Designing a minibinder against a Bet v1-like protein

How can a binder grip a surface where an exposed aromatic ring lies among acidic and basic side chains? It has to cover the ring while finding partners for charges that water already satisfies. This site on a Bet v1-like protein from Dikarya poses that problem to a helical minibinder of 69 residues. All structures and binding outcomes here are computed predictions, and none comes from an experiment.

Target: MASRIPMSNFVIESAVIEAPFSDVWHLIKLQDFAKFYSALEKSEWVKGTSPDTDIVRWTFKDGTVLEVKQEEHSTIEHYITYSIISSQPALTYTSAVSTVRLYPVTSGEHAGQTFVTWTGNFSSDADADAIEDAKFKRREALTDLAKAVAKK

Starting binder: SDREAARKALLRTRIARILGMIERATGKFEAAMAGNSSEEGRAQIEKDFKIIMRRFQRYLDRPEEQLAQ

Predicted structure:
């Protein structure tokens, strides 16, 4: 019997951010997301987790609390991959894995700026509303990221 | 202009989607309350619903503000 998880629910949102690559990359640390993302009240490492467990708690202004596990953080290829390990209110689906990845724009009108992608792979039980919610959050966060680096 | 009309149409489509999400979340809330008799369970369902509604209101505020510009 074949797995169905990767086939059903992929999201991607993206933006060209009018700022130098290093300025944008500096903010892309899970524990620092509250520095730019206006929906977050706080972002912080979870105290008392083992060294092998890279868990960040995101406390949203609406009262949502997520705990996300850092699965990969590449300072060479400039991406961070995380999974949701707990949520209150509870997730309506089984799993989600997300990646924020940056590319320097090297040519054309936007040369010297930063292209950001924010992907998510959701389990097949994620419904259309869960997918729309995920896309709204990503677009909101990308807009906020652009504002945060522009105000320097 | 055609560009301005397209922008407003996109914003109205986003508002309609969010209102649909609110309606469906309300239905899920009602079903969850009907299926749970414990005081603790009902209190948690109400707390979760308030959080979800605050989130959707935040989504709704942005395009409504942009339409007013």
């Amino acid at each position: 019997m074949a797995s169905r998880i990767p086939m059903s629910n992929f999201v991607i949102e993206s933006a060209v951010i009018e700022a130098p690559f290093s300025d944008v990359w500096h903010l892309i640390k899970l524990q620092d997301f509250a520095k730019f993302y206006s929906a977050l009240e706080k972002s912080e490492w979870v105290k008392g987790t083992s060294p092998d467990t890279d868990i960040v708690r995101w406390t949203f202004k609406d009262g949502t609390v997520l705990e996300v596990k850092q699965e990969e953080h590449s300072t060479i290829e400039h991406y961070i991959t995380y999974s949701i390990i707990s949520s209150q209110p509870a997730l309506t689906y089984t799993s989600a894995v997300s990646t924020v990845r940056l590319y320097p724009v090297t040519s054309g009108e936007h040369a010297g700026q930063t292209f950001v992608t924010w992907t998510g792979n959701f389990s097949s039980d994620a419904d259309a509303d869960a997918i729309e919610d995920a896309k709204f959050k990503r677009r909101e966060a990308l807009t906020d990221l652009a504002k945060a680096v522009a105000k320097k | 202009s055609d560009r301005e009309a397209a922008r407003k149409a996109l914003l109205r489509t986003r508002i309609a989607r969010i209102l649909g999400m609110i309606e469906r979340a309300t239905g899920k809330f009602e079903a969850a309350m009907a299926g749970n008799s414990s005081e603790e369970g009902r209190a948690q369902i109400e707390k979760d619903f308030k959080i979800i509604m605050r989130r959707f209101q935040r989504y709704l505020d942005r395009p409504e503000e942009q339409l007013a510009q």

Mutations are always in the binder, and target residues are labelled as such. Each design is built on and compared with the current lead, initially the starting binder.

1. What follows from mutating isoleucine 51 to leucine and tyrosine 59 to alanine? Prediction: The design ranks far lower, with no reliable pose. In the current lead, Ile51 rests against target Asp62, Gly63, Thr64 and Pro89, while Tyr59 hydrogen-bonds to target Asp133 and touches target Phe136 and Lys137. Alanine lacks both ring and hydroxyl, a plausible cost.

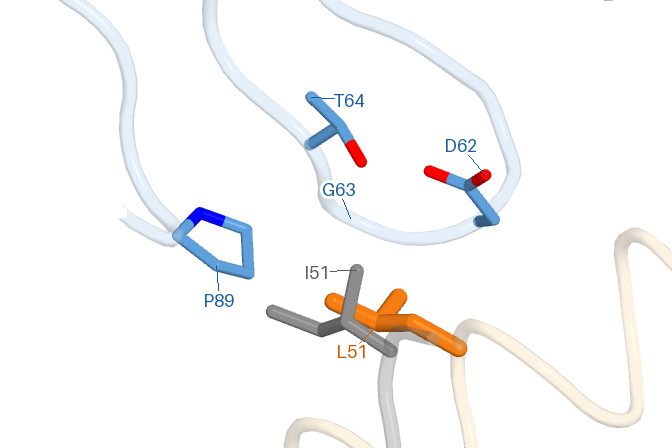
Isoleucine 51 (gray) to leucine (orange) is overlaid on the earlier pose beside target Asp62, Thr64 and Pro89 (blue). In every panel, a dashed line is a polar contact in that particular model; some don't hold up in repeat predictions, and the text doesn't count them.

2. How do isoleucine 51 to glutamine and tyrosine 59 to histidine fare? Prediction: Computed binding goes down sharply, and the binder's placement is uncertain. Glutamine puts an amide where hydrocarbon was packed, and histidine may be too short to reach target Asp133.

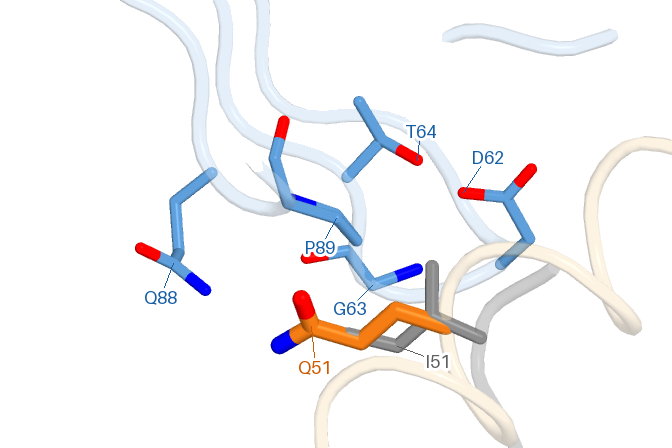
Isoleucine 51 to glutamine is overlaid on the earlier pose near target Thr64 and Pro89.

3. What about methionine 21 to arginine with aspartate 48 to tryptophan? Prediction: The pair is predicted to destabilize the complex greatly, leaving no dependable model. Met21 lies against target Glu132, Asp133 and Phe136, and Asp48 hydrogen-bonds to target Gln88. The bulkier replacements may not fit.

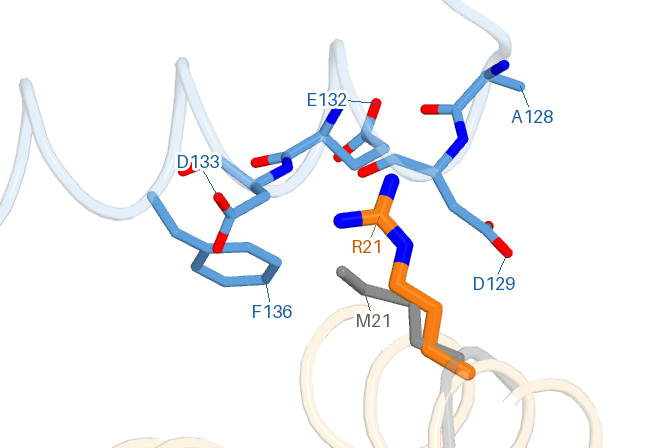
Methionine 21 to arginine is overlaid on the earlier pose near target Glu132, Asp133 and Phe136.

4. What happens with arginine 24 to lysine and arginine 58 to glutamate? Prediction: Predicted binding is much weaker, and the pose is unresolved. Arg24 forms a salt bridge with target Asp129, and Arg58 with target Glu140. Lysine keeps its predecessor's charge, but glutamate would set acid against acid.

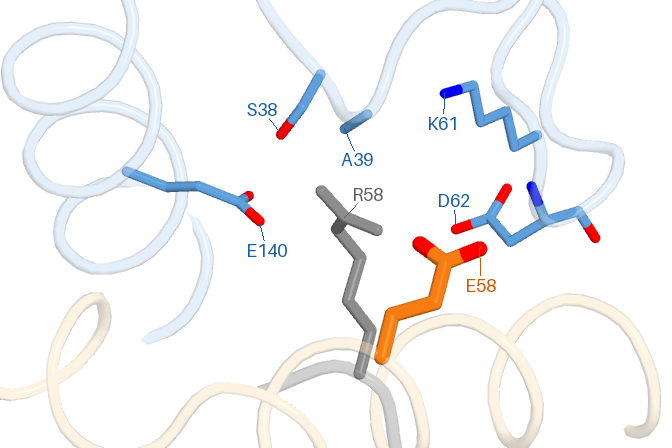
Arginine 58 to glutamate is overlaid on the earlier pose near target Ala39 and Glu140.

5. Where do arginine 14 to lysine and tyrosine 59 to methionine leave the design? Prediction: It ranks far lower and cannot be placed reliably. Lysine retains the positive charge that sat near target Arg139, while methionine cannot reproduce tyrosine's hydrogen bond to target Asp133.

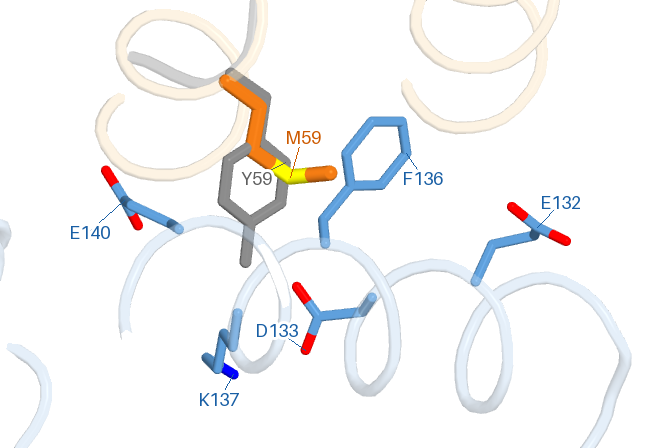
Tyrosine 59 to methionine is overlaid on the earlier pose near target Asp133 and Phe136.

6. What comes of threonine 13 to glutamate and phenylalanine 56 to tyrosine? Prediction: Predicted binding is much stronger, and this design becomes the current lead. Position 13 makes no lasting target contact and position 56 only grazes target Asp133, before and after, so their own contacts do not explain the gain. The effect may be indirect: Arg17 now packs against target Glu132, and Arg62 pairs with target Glu140 and no longer sits near target Lys147.

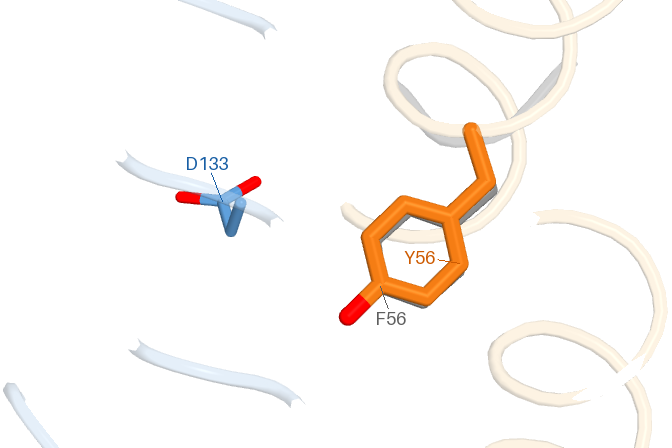
Phenylalanine 56 to tyrosine appears beside target Asp133.

7. How do arginine 14 to tyrosine and arginine 62 to leucine compare? Prediction: Computed binding goes down. Tyr14 gives up arginine's packing against target Phe136 and Arg139. Leu62 still touches target Glu140 but loses the hydrogen bond to target Ser38 and the salt bridges to target Glu140 and Asp144, suggesting that hydrocarbon suits this acidic patch poorly.

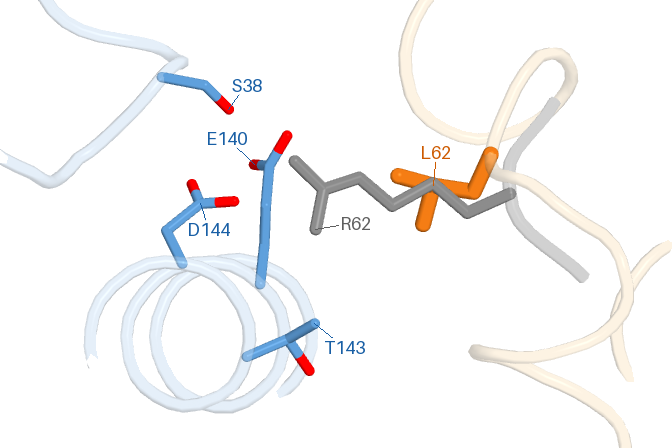
Arginine 62 to leucine appears with target Ser38, Glu140 and Asp144.

8. What is the effect of tyrosine 59 to threonine with arginine 62 to tryptophan? Prediction: The design ranks far lower. Thr59 reaches only target Phe136, forfeiting hydrogen bonds to target Asp133 and Lys137. Trp62 finds no steady partner to replace arginine's salt bridges, and Arg14 and Ile18 also lose their packing against target Phe136.

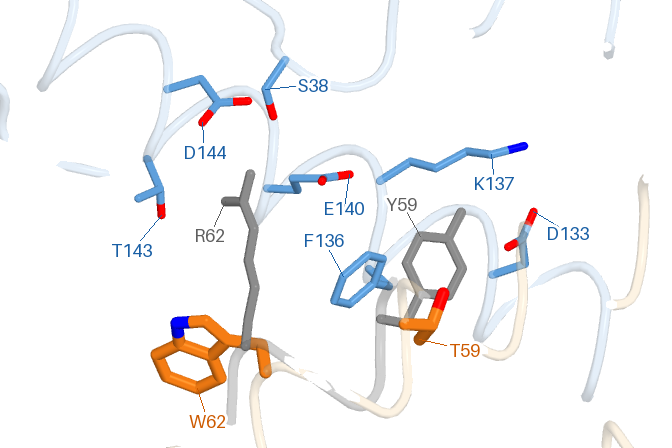
Tyrosine 59 to threonine and arginine 62 to tryptophan appear with target Asp133, Phe136 and Glu140.

9. What about arginine 14 to lysine with isoleucine 18 to arginine? Prediction: Predicted binding is weaker. Arg18 keeps isoleucine's contact with target Phe136 and adds a salt bridge to target Glu132, but brings positive charge close to target Arg139. Lys14 loses its hold on the target. These costs may outweigh the new bridge.

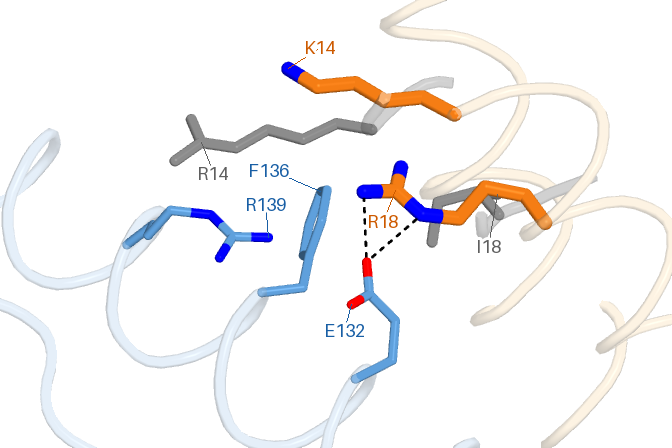
Arginine 14 to lysine and isoleucine 18 to arginine appear with target Glu132, Phe136 and Arg139.

10. How does the complex respond to tyrosine 56 to phenylalanine and tyrosine 59 to arginine? Prediction: The mutations are predicted to destabilize it. Arg59 forms a salt bridge with target Asp133 and still touches target Phe136, but target Lys137, formerly a hydrogen-bond partner, now faces a like charge. Reverting position 56, which ends its faint contact with target Asp133, may also contribute.

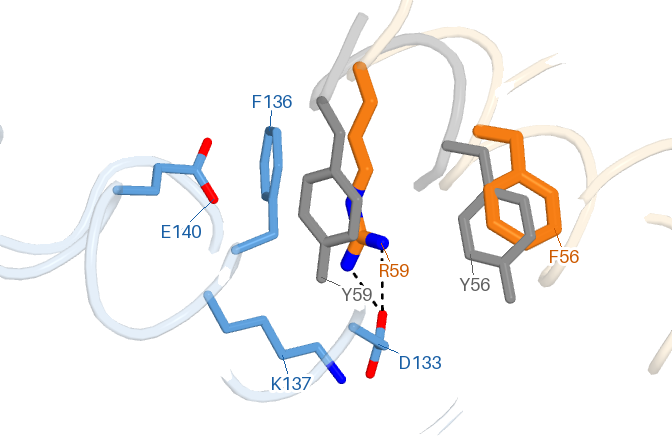
Tyrosine 56 to phenylalanine and tyrosine 59 to arginine appear with target Asp133, Phe136 and Lys137.

11. What follows from arginine 14 to phenylalanine and methionine 21 to alanine? Prediction: The ranking is about the same, and the current lead stays. Phe14 keeps the contact with target Phe136 without placing a charge by target Arg139. Ala21 surrenders methionine's packing and merely brushes target Asp129. A gain and a loss may cancel, or both may be small.

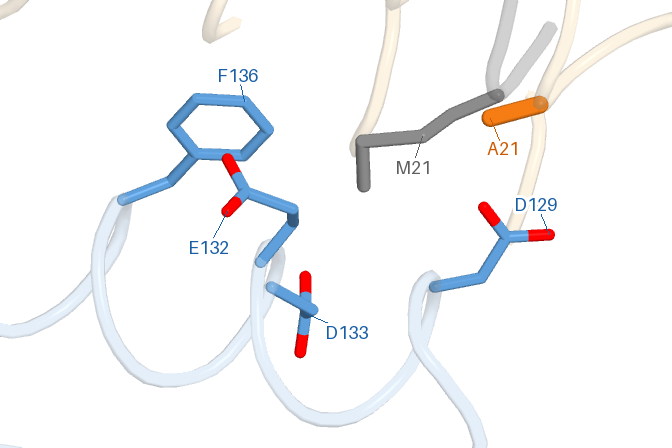
Methionine 21 to alanine appears with target Asp129, Glu132 and Asp133.

12. What do arginine 17 to glutamate and lysine 47 to glutamine do? Prediction: Computed binding is essentially unchanged, and neither mutation is kept. Position 17 trades a salt bridge with target Glu132 for one with target Arg4, and still packs against target Glu132 despite the like charge. Position 47 remains without a steady target contact. The original bridge appears replaceable.

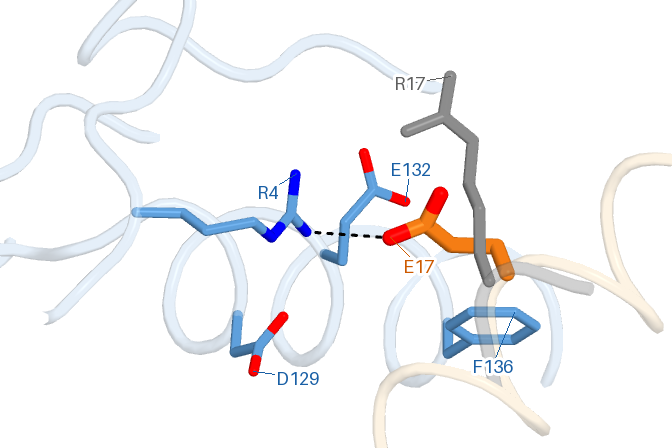
Arginine 17 to glutamate appears with target Arg4, Asp129 and Glu132.

13. How do methionine 21 to asparagine and arginine 55 to tyrosine fare? Prediction: Computed binding goes down steeply, with no trustworthy pose. Arg55 bridges target Asp62 and Asp133 and hydrogen-bonds to target Thr64, a network that neutral tyrosine is unlikely to sustain. Asparagine may add to the loss, although alanine at 21 is tolerated in design 11.

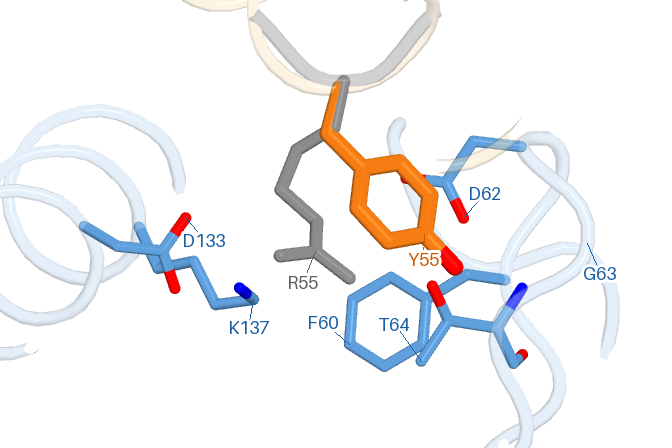
Arginine 55 to tyrosine is overlaid on the earlier pose near target Asp62, Thr64 and Asp133.

14. What happens with arginine 17 to isoleucine and proline 63 to histidine? Prediction: The pair is predicted to stabilize the complex, and this design becomes the current lead. Ile17 gives up the salt bridge to target Glu132 but packs against both that residue and target Phe136. His63 also reaches the ring, whereas proline had no steady contact. Fuller burial of the ring may explain the gain, and removing proline may steady the helix.

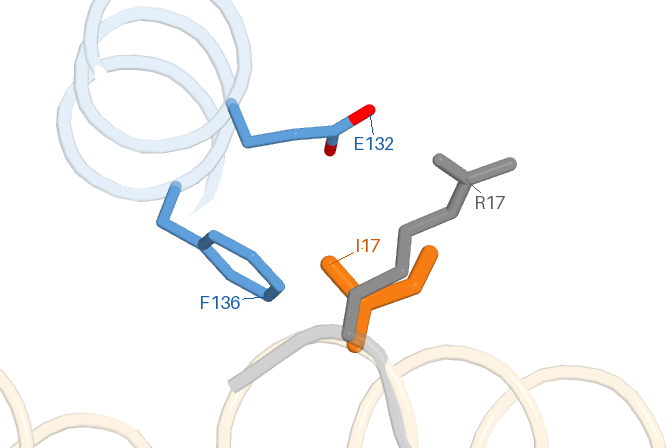
Arginine 17 to isoleucine appears with target Glu132 and Phe136.

15. Where do lysine 28 to histidine and tyrosine 59 to serine leave the design? Prediction: It ranks far lower, and its position on the target is uncertain. Histidine, mostly neutral, probably cannot maintain lysine's salt bridge to target Asp127. Serine keeps a hydroxyl but lacks tyrosine's reach toward target Asp133 and Phe136.

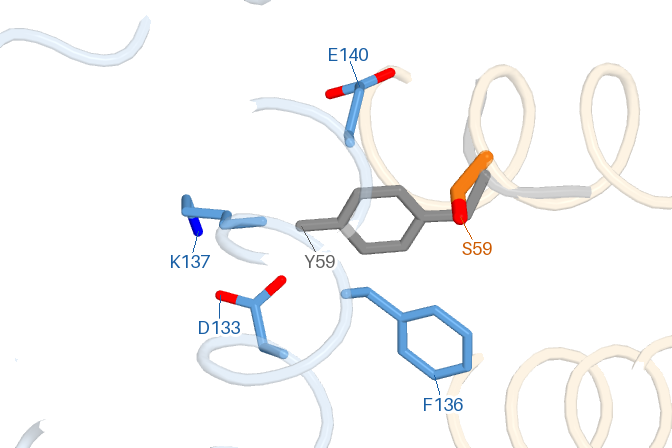
Tyrosine 59 to serine is overlaid on the earlier pose near target Asp133 and Phe136.

16. What comes of arginine 14 to leucine and arginine 58 to lysine? Prediction: Predicted binding is much weaker, and the binder shifts. Leu14 still touches target Phe136, but Lys58 loses arginine's hydrogen bond to target Ser38 and salt bridge to target Glu140. Arg62 also loses its bridge to target Asp144. Arginine's broad guanidinium group may matter at 58 beyond its charge.

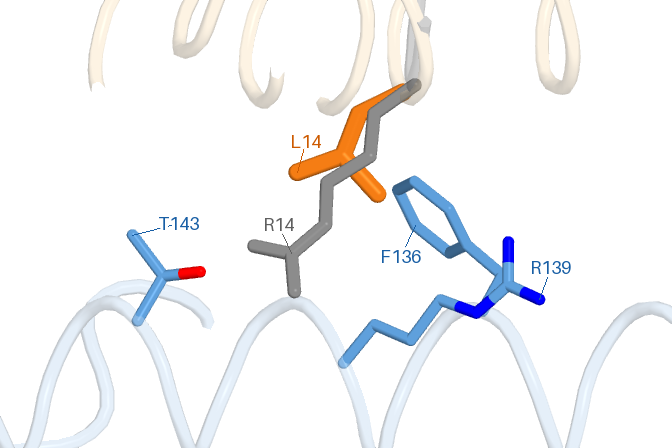
Arginine 14 to leucine appears near target Phe136 and Arg139, with the old binder overlaid on the new pose.

17. What is the effect of arginine 14 to tyrosine with arginine 24 to tyrosine? Prediction: Computed binding goes down greatly, and no clear pose emerges. Arg14 lies against target Phe136 and Arg139, and Arg24 pairs with target Asp129. Tyrosine cannot make that salt bridge, and at 14 it may disengage as in design 7.

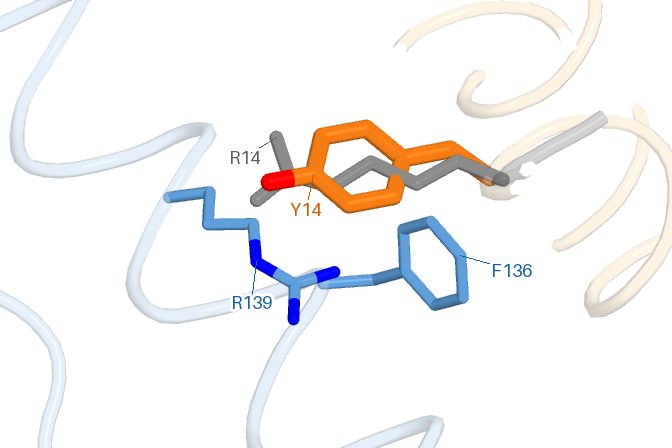
Arginine 14 to tyrosine is overlaid on the earlier pose near target Phe136 and Arg139.

Design 14 is the best overall, ranking far higher than the start with a confidently modelled interface. It carries threonine 13 to glutamate, arginine 17 to isoleucine, phenylalanine 56 to tyrosine and proline 63 to histidine.

Final binder: SDREAARKALLRERIAIILGMIERATGKFEAAMAGNSSEEGRAQIEKDFKIIMRRYQRYLDRHEEQLAQ

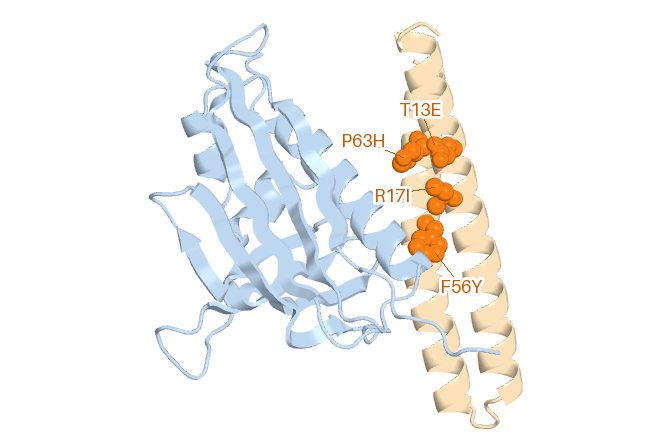
The final complex shows the target in pale blue, the binder in pale orange and the mutated side chains as orange spheres.

The predictions favor surrounding target Phe136 with nonpolar and aromatic surfaces, supplied here by binder Ile17, Ile18, Met21, Tyr59 and His63, while Ile51 covers the patch around target Pro89. They also favor long, positive side chains facing the acids: Arg24 for target Asp129, Lys28 for target Asp127, Arg55 for target Asp62 and Asp133, and Arg58 and Arg62 for target Glu140. Binder Glu13 and Tyr56 are favored together, for unclear reasons.

Because the mutations come in pairs, single-position lessons remain inferences. Binder positions 14, 17 and 21 tolerate some substitutions. The predictions argue against replacing Tyr59, which offers both a ring and a far-reaching hydroxyl, against adding positive charge beside target Lys137 or Arg139, and against exchanging the acid-binding arginines at 24, 55, 58 and 62.